# Substitutions in an antibody Fv against cytidine deaminase

The target was the CMP/dCMP-type deaminase domain of *Haemophilus influenzae* cytidine deaminase.

Target sequence: DHQDDLINQAILAANQSHCPYSNSPHGIAILFKNGDMVTGRYAENAAFNPSLPALQTALNFAYLNDKKLSDIERIVMAEKALKLSHKTMAETLLSTLTSVELEYYSL

Starting Fv, with heavy chain (HC) and light chain (LC) each numbered sequentially: VH: QVQLVQSGAEVKKPGASVKVSCKAFGYNFTSGGMHWVRQAPGQGLEWVGWIAIRVGYTRYAQKFQGRVTMTRDTSISTAYMELSRLRSDDTAVYYCARELKSDDGEERWYWGQGTMVTVSS VL: DIQMTQSPSSVSASVGDRVTIACQASQSIGDDLNWYQQRPGKAPQLLIYKASNLASGVPSRFSGSGSGTDFTLTINSLQPEDFATYYCQQDKAFPYTFGGGTKLEIK

Here is the predicted structure of the unmutated complex.
Amino acid sequence: DHQDDLINQAILAANQSHCPYSNSPHGIAILFKNGDMVTGRYAENAAFNPSLPALQTALNFAYLNDKKLSDIERIVMAEKALKLSHKTMAETLLSTLTSVELEYYSL
Amino acid sequence: QVQLVQSGAEVKKPGASVKVSCKAFGYNFTSGGMHWVRQAPGQGLEWVGWIAIRVGYTRYAQKFQGRVTMTRDTSISTAYMELSRLRSDDTAVYYCARELKSDDGEERWYWGQGTMVTVSS
Amino acid sequence: DIQMTQSPSSVSASVGDRVTIACQASQSIGDDLNWYQQRPGKAPQLLIYKASNLASGVPSRFSGSGSGTDFTLTINSLQPEDFATYYCQQDKAFPYTFGGGTKLEIK
Repeated sequence: DHQDDLINQAILAANQSHCPYSNSPHGIAILFKNGDMVTGRYAENAAFNPSLPALQTALNFAYLNDKKLSDIERIVMAEKALKLSHKTMAETLLSTLTSVELEYYSL
Repeated sequence: QVQLVQSGAEVKKPGASVKVSCKAFGYNFTSGGMHWVRQAPGQGLEWVGWIAIRVGYTRYAQKFQGRVTMTRDTSISTAYMELSRLRSDDTAVYYCARELKSDDGEERWYWGQGTMVTVSS
Repeated sequence: DIQMTQSPSSVSASVGDRVTIACQASQSIGDDLNWYQQRPGKAPQLLIYKASNLASGVPSRFSGSGSGTDFTLTINSLQPEDFATYYCQQDKAFPYTFGGGTKLEIK
């Protein structure tokens, strides 16, 4: 139980990841200025390239629910990086989309 | 029928604290956020802060940092604002307010009836 | 913080008149501007959101225009119930800020 409940939501999303090959779960929680939140969880493919990173899953849910990138207040990733990490890729993608910086929590 | 019902008027002495409640009806309380806005007698509106209900994350106006705490209890659909170290210029009506957006993008704002807080010696 | 300057601070008008209220932001807020009506002793009520969209139940004699830094609320053919105080408010960035208000009084 974390003082910051958005971090707890990212952790919950990470724990719900499907990552049988890397054993490296990660999750994303995005908070918007209106108080809405979306999460994304990692869904791994054996070939890795077709895997669904948590950030892309969360962004897709945001788009489907008419959320705008300009409305993001906070973004948190929680990750247990045993065999691989998505931190750098998520930071790189976000830098092209928003000025909001990724907050990272290592499990 | 979305409705926000606030706790009753309070009279406090300088240095005390006050906790105002705002109970929500008629919508999914856990989704979204709650704003608090105050209005001193004869004056304009002043934003105090905001809380994201699901996660408890808060933002406060600078002048209230360190004196205000916003919380919620989702089990009873109630938001709270607590203001400490009260002084006479905190005398105001305090409102809770909530933005809700319909599926077609129409923006709606709902306001509580207001809670008068009077700070006097 | 984004400062909102509202003018005039008061206006006297007769039933049937057209009234225009101006609001200026200290930096660009796009169209992230709301207008509220407040009657004495009552909570504010939303009139206009996103600079120009009428809120549900608001009569068509109200209209809003502008973008960026300069915004206008127009009331055509004033009715007795329109004598109230009007506030602009930006919701571009926290802290949300309000204009100083315009009191519309019967002449």

All structures and binding outcomes here were computed, not measured.

## Step 1: HC G32N, A52Q and R54W

When HC G32N, A52Q and R54W went into the binder, predicted affinity fell. Originally, the HC Gly32 backbone hydrogen-bonded to target Asp36, while HC Ala52 and Arg54 in CDR-H2 rested against target Leu31 and Met37, respectively. The variant could not be placed reliably. Added bulk may have crowded the interface, but no single substitution could be blamed, and the starting design remained the baseline.

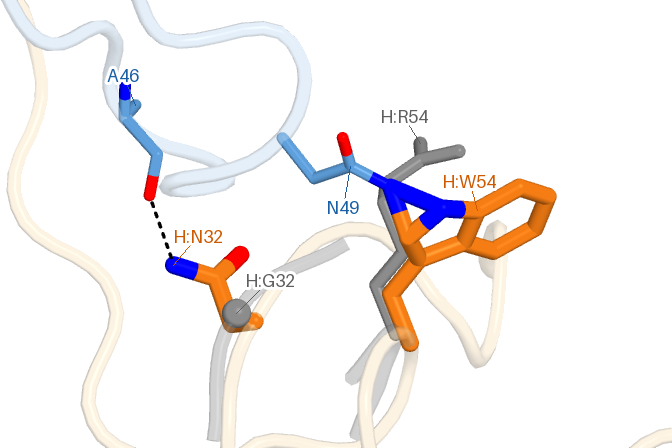
HC G32N and R54W near target Ala46 and Asn49, with the old binder overlaid on the new pose, old side chains gray, new ones orange and target residues blue. In every panel, a dashed line is a polar contact in that particular model; the text counts only contacts that most of the models share.

## Step 2: LC A93E

Against the baseline, LC A93E won on predicted affinity and was carried forward. LC Ala93 in CDR-L3 had made no consistent contact, whereas glutamate grazed target Lys33, suggesting a favorable charge attraction. HC Arg59 also settled against target Glu73, although three interactions disappeared: HC Gly32 with target Asp36, HC Arg54 with target Met37, and HC Arg72 with target Asp5.

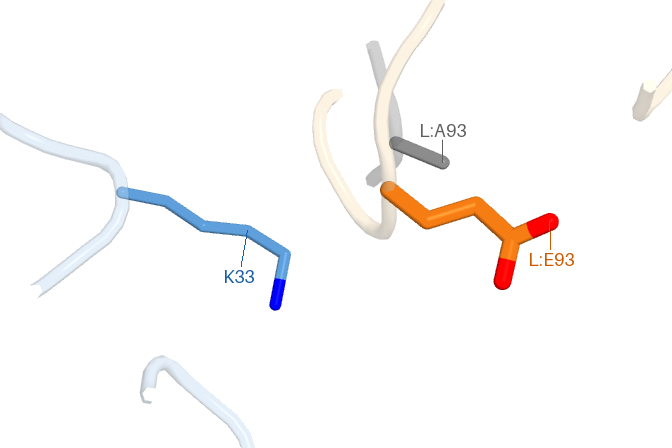
LC A93E beside target Lys33.

## Step 3: HC G32H with LC K92H and F94E

Combining HC G32H with LC K92H and F94E sharply lowered predicted affinity. HC Gly32 and LC Lys92 had only brushed the target, but LC Phe94 had lain against target Lys33 and Glu73. No dependable binding mode emerged. Replacing that ring with an acid near target Glu73 was one plausible cause, though it was not isolated.

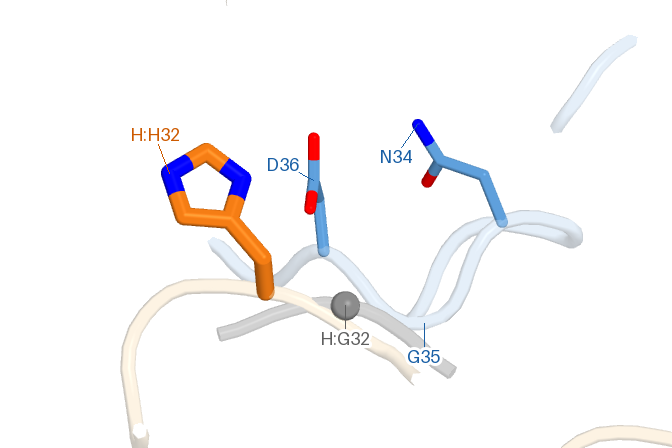
HC G32H with target Asn34, Gly35 and Asp36.

## Step 4: HC R54H

The HC R54H mutant was predicted to be affinity-neutral and was not kept. Histidine, like arginine, only skimmed target Asp5, Gln9 and Met37, so a full positive charge seemed dispensable here.

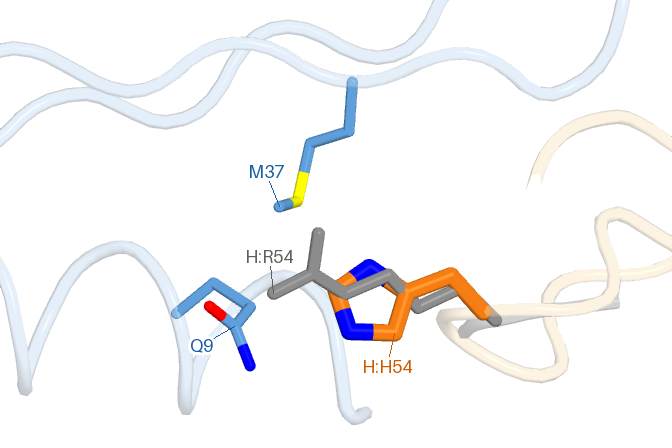
HC R54H near target Gln9 and Met37.

## Step 5: LC D91H

When LC D91H was introduced, predicted affinity held, and the baseline stayed. Neither side chain at this CDR-L3 position engaged the target consistently. HC Val55 lost its packing with target Asp5 and Leu6, at no evident net cost.

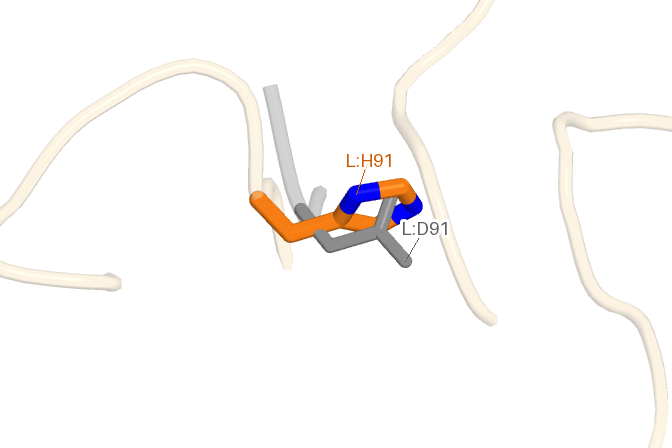
LC D91H, with no target residue close enough to draw.

## Step 6: HC R54N

Compared with the baseline, HC R54N lost on predicted affinity. Arginine's light contacts with target Asp5, Gln9 and Met37 gave way to an uncertain placement of the binder. Since histidine had been tolerated, asparagine's smaller, polar surface was a likelier explanation than lost charge.

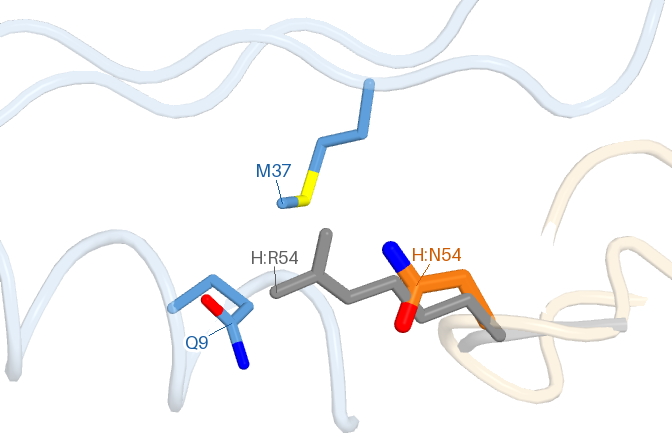
HC R54N near target Gln9 and Met37.

## Step 7: HC G33N with LC K50Q and E93W

Together, HC G33N, LC K50Q and LC E93W lowered predicted affinity. HC Gly33 had shared a backbone-to-backbone hydrogen bond with target Asn34; asparagine bonded to the target Lys33 backbone instead. LC Gln50 removed a positive charge near target Lys68, in principle a relief, while LC Trp93 gave up the light contact with target Lys33. HC Trp50 and LC Phe94 also lost their hold on that lysine. Disruption around this target loop may explain the result, but the three effects could not be separated.

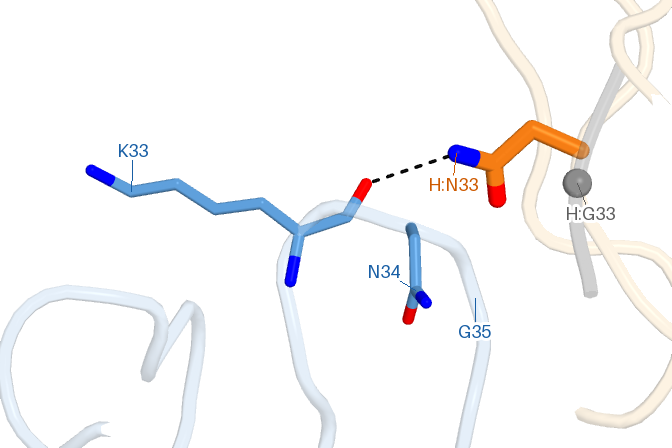
HC G33N with target Lys33, Asn34 and Gly35.

## Step 8: HC Y57L

The predictions classed HC Y57L as strongly affinity-reducing. HC Tyr57 in CDR-H2 had lain across target strand residues Leu31, Glu73 and Arg74 and hydrogen-bonded to the glutamate. With leucine, no convincing complex formed. Hydrophobicity alone apparently could not replace a broad ring carrying a hydrogen-bond donor.

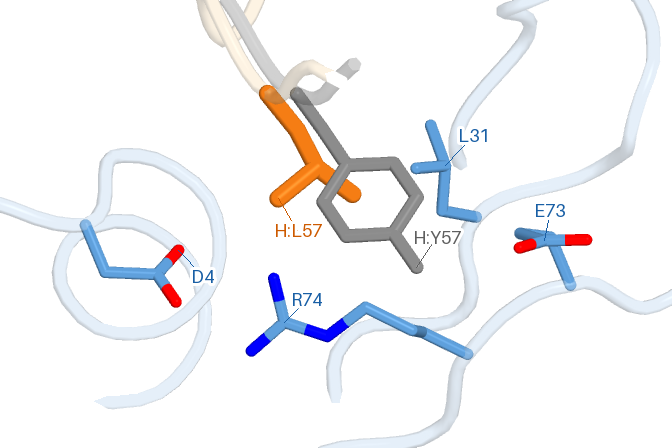
HC Y57L with target Asp4, Leu31, Glu73 and Arg74.

## Step 9: LC Y96E

When LC Y96E entered the binder, predicted affinity rose, giving a new baseline. LC Tyr96 in CDR-L3 had grazed target Lys33, but glutamate made no lasting contact. HC Arg54 regained target Met37, while HC Trp50 lost its hydrogen bond to the target Lys33 backbone and HC Arg59 its packing with target Glu73. These contacts did not clearly explain the gain; longer-range attraction to the lysine was one possibility.

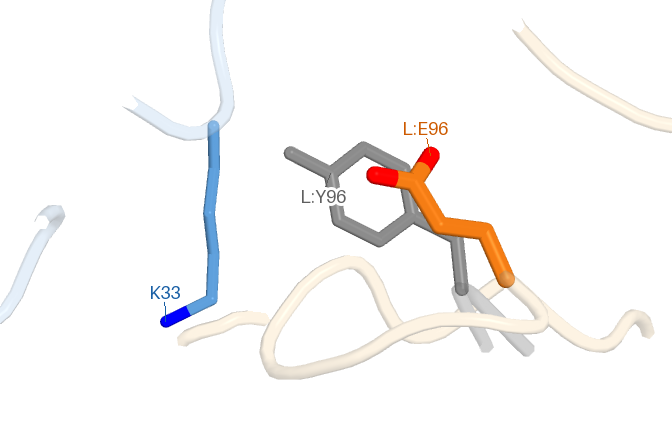
LC Y96E near target Lys33.

## Step 10: LC F94S

Against the new baseline, LC F94S lost on modelled affinity. Phenylalanine had covered target Lys33 and Glu73, whereas serine held neither. New contacts elsewhere, including a backbone hydrogen bond between HC Val55 and target Asp4, did not compensate. Charged side chains have nonpolar stems, which probably suited the ring.

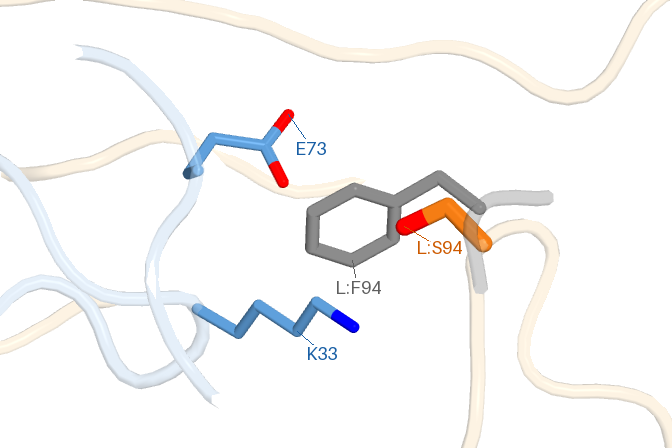
LC F94S with target Lys33 and Glu73.

## Step 11: HC G32Q

Relative to the baseline, HC G32Q greatly lowered predicted affinity. The HC Gly32 backbone in CDR-H1 had by then recovered its hydrogen bond to target Asp36, but the glutamine variant found no reliable placement. The loop may have needed glycine's small size or unusual backbone angles, consistent with steps 1 and 3.

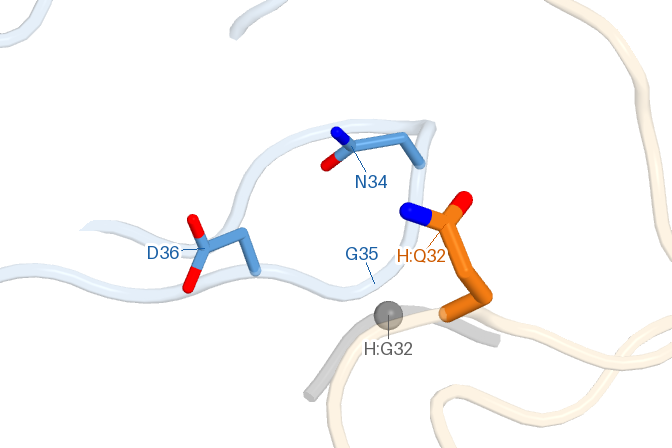
HC G32Q with target Asn34, Gly35 and Asp36.

## Step 12: HC S102G

HC S102G was computed to be affinity-neutral, leaving the baseline unchanged. Neither residue at this CDR-H3 position contacted the target steadily. HC Arg59 gained packing with target Glu73, and LC Lys92 a backbone hydrogen bond to target Lys33, without apparent benefit.

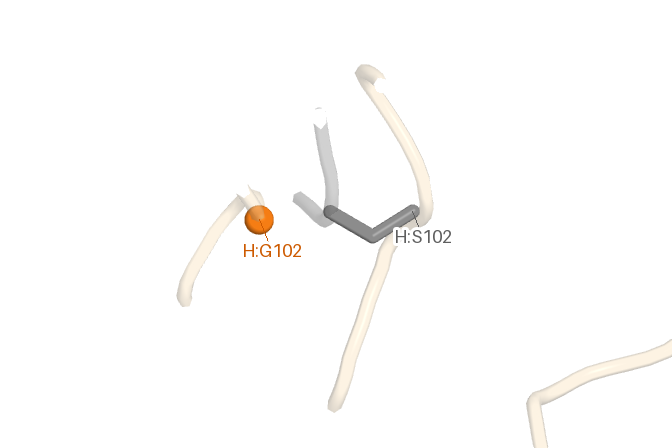
HC S102G, with no target residue close enough to draw.

## Step 13: HC G56A, S102G and R108N

When HC G56A, S102G and R108N went in together, predicted affinity rose slightly, and all three were kept. HC Ala56 in CDR-H2 just reached target Asp5, where glycine had made no regular contact. Both CDR-H3 positions remained uninvolved. HC S102G alone had been neutral, but the small gain could not be assigned to any one substitution.

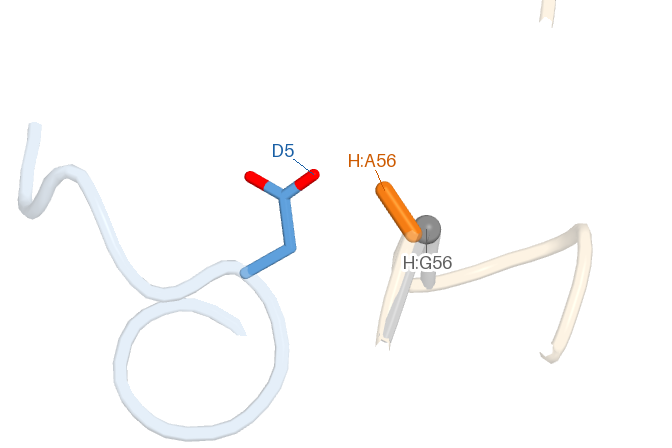
HC G56A beside target Asp5.

## Step 14: LC K92D

The LC K92D variant tied with the baseline on predicted affinity and was set aside. Both lysine and aspartate only brushed target Lys33. Reversing the charge near a lysine might seem promising, but this side chain was perhaps too peripheral to matter.

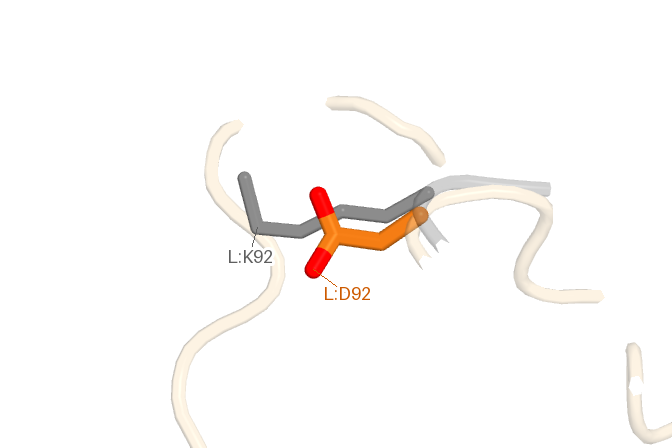
LC K92D, with no target residue within drawing range.

## Step 15: HC G33A

HC G33A raised predicted affinity above the baseline and was carried forward. Alanine preserved the backbone-to-backbone hydrogen bond with target Asn34. HC Trp50 left target Gly35 but bonded to the target Lys33 backbone, and LC Lys92 gained a backbone hydrogen bond to the same residue. A methyl group may have steadied CDR-H1 without the rearrangement seen in the asparagine-containing variant of step 7.

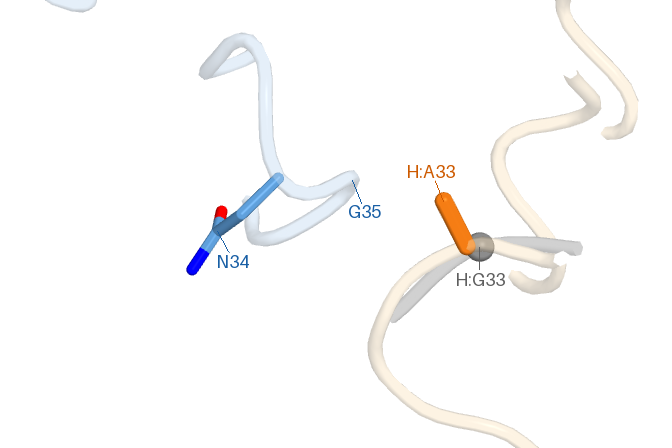
HC G33A with target Asn34 and Gly35.

## Step 16: LC K92D

On the updated baseline, LC K92D was again predicted to be affinity-neutral and was not adopted. Aspartate retained the backbone hydrogen bond to target Lys33, an interaction that needs no particular side chain. A new salt bridge between HC Arg54 and target Asp5, and packing between HC Arg59 and target Glu73, brought no net gain.

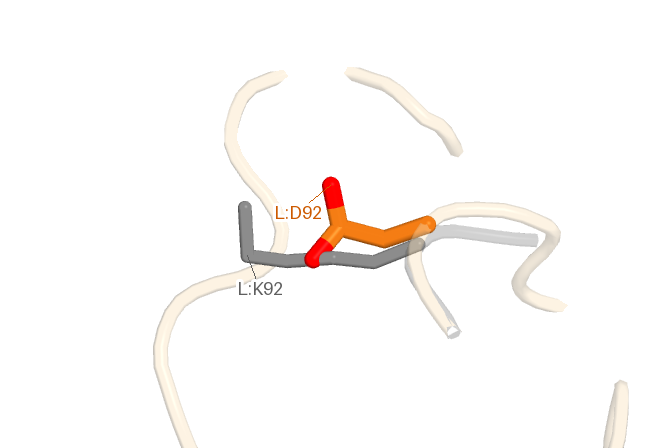
LC K92D, with no target residue near enough to show.

## Step 17: HC A52I

When HC A52I was introduced, predicted affinity fell steeply. Alanine's methyl had fitted against target Leu31; with isoleucine, the binder had no trustworthy placement. A larger hydrophobic side chain needs room, and this site probably had little, which would also fit the glutamine in step 1.

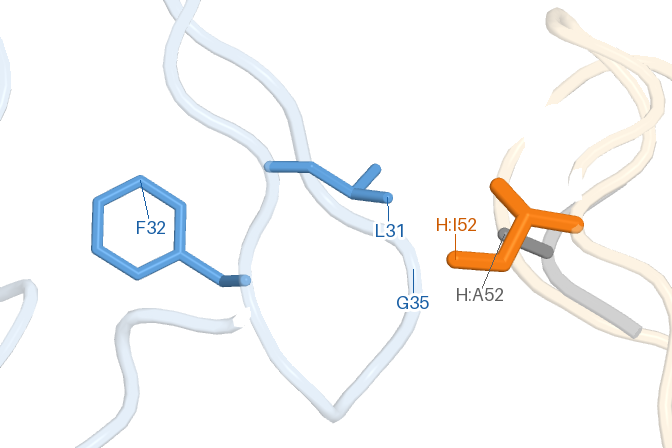
HC A52I with target Leu31, Phe32 and Gly35.

## Step 18: HC Y57W

Against the baseline, HC Y57W lost on predicted affinity. Tryptophan kept tyrosine's contacts with target Leu31, Glu73 and Arg74, including the hydrogen bond. However, HC Ala33 and LC Lys92 lost their backbone hydrogen bonds, and LC Phe94 left target Glu73, although HC Arg59 and Arg72 gained contacts. The larger ring seemed to fit locally at the expense of the wider interface.

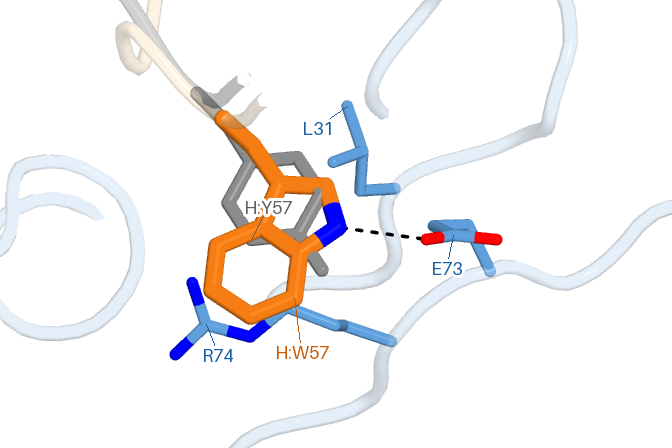
HC Y57W with target Leu31, Glu73 and Arg74.

## Step 19: HC V55G

HC V55G lowered predicted affinity far below the baseline. Valine had nestled between target helix residues Asp5 and Leu6 and target strand residue Leu31, while glycine merely grazed the aspartate. LC Phe94 also lost target Glu73. HC Arg54 gained polar bonds to target Asp5 and Gln9, which apparently could not replace the nonpolar packing.

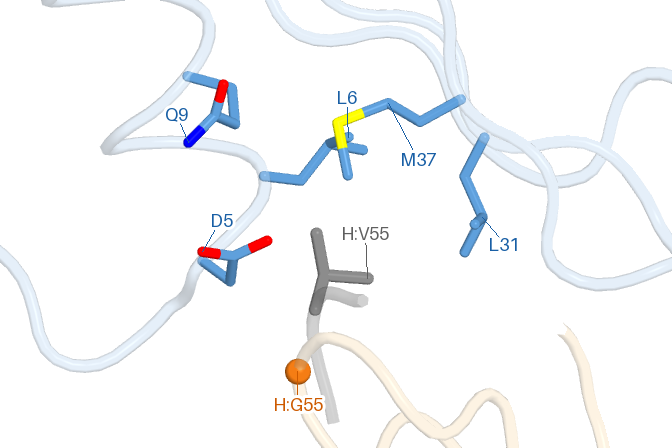
HC V55G with target Asp5, Leu6, Gln9, Leu31 and Met37.

## The final design and what the predictions favored

The best design came from step 15 and carried HC G33A, G56A, S102G and R108N with LC A93E and Y96E. Its predicted affinity was far better than that of the starting design, and its interface was modelled with moderate confidence.

Final sequence: VH: QVQLVQSGAEVKKPGASVKVSCKAFGYNFTSGAMHWVRQAPGQGLEWVGWIAIRVAYTRYAQKFQGRVTMTRDTSISTAYMELSRLRSDDTAVYYCARELKGDDGEENWYWGQGTMVTVSS VL: DIQMTQSPSSVSASVGDRVTIACQASQSIGDDLNWYQQRPGKAPQLLIYKASNLASGVPSRFSGSGSGTDFTLTINSLQPEDFATYYCQQDKEFPETFGGGTKLEIK

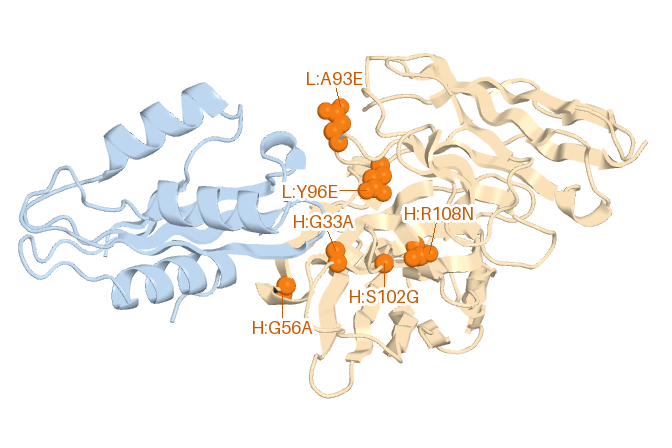
The final complex, with the target pale blue, the binder pale orange and side chains that differ from the start as orange spheres.

The predictions favored a closely fitted CDR-H2 around target Leu31: small alanine at HC 52, nonpolar valine at HC 55 and tyrosine at HC 57, with HC Arg59 forming a salt bridge to target Glu73. Near target Met37, HC 54 accepted arginine or histidine, but fared worse with asparagine.

Around the target loop containing Lys33 and Asn34, they favored glycine at HC 32, alanine at HC 33, and the aromatic surfaces of HC Trp50 and LC Phe94. Glutamates at LC 93 and 96 helped despite little direct contact, whereas an acid at LC 92 added nothing. The changes to avoid were added bulk at HC 32 or 52, removal of the packing side chains at HC 55 or LC 94, and replacement of HC Tyr57 with either leucine or the larger tryptophan.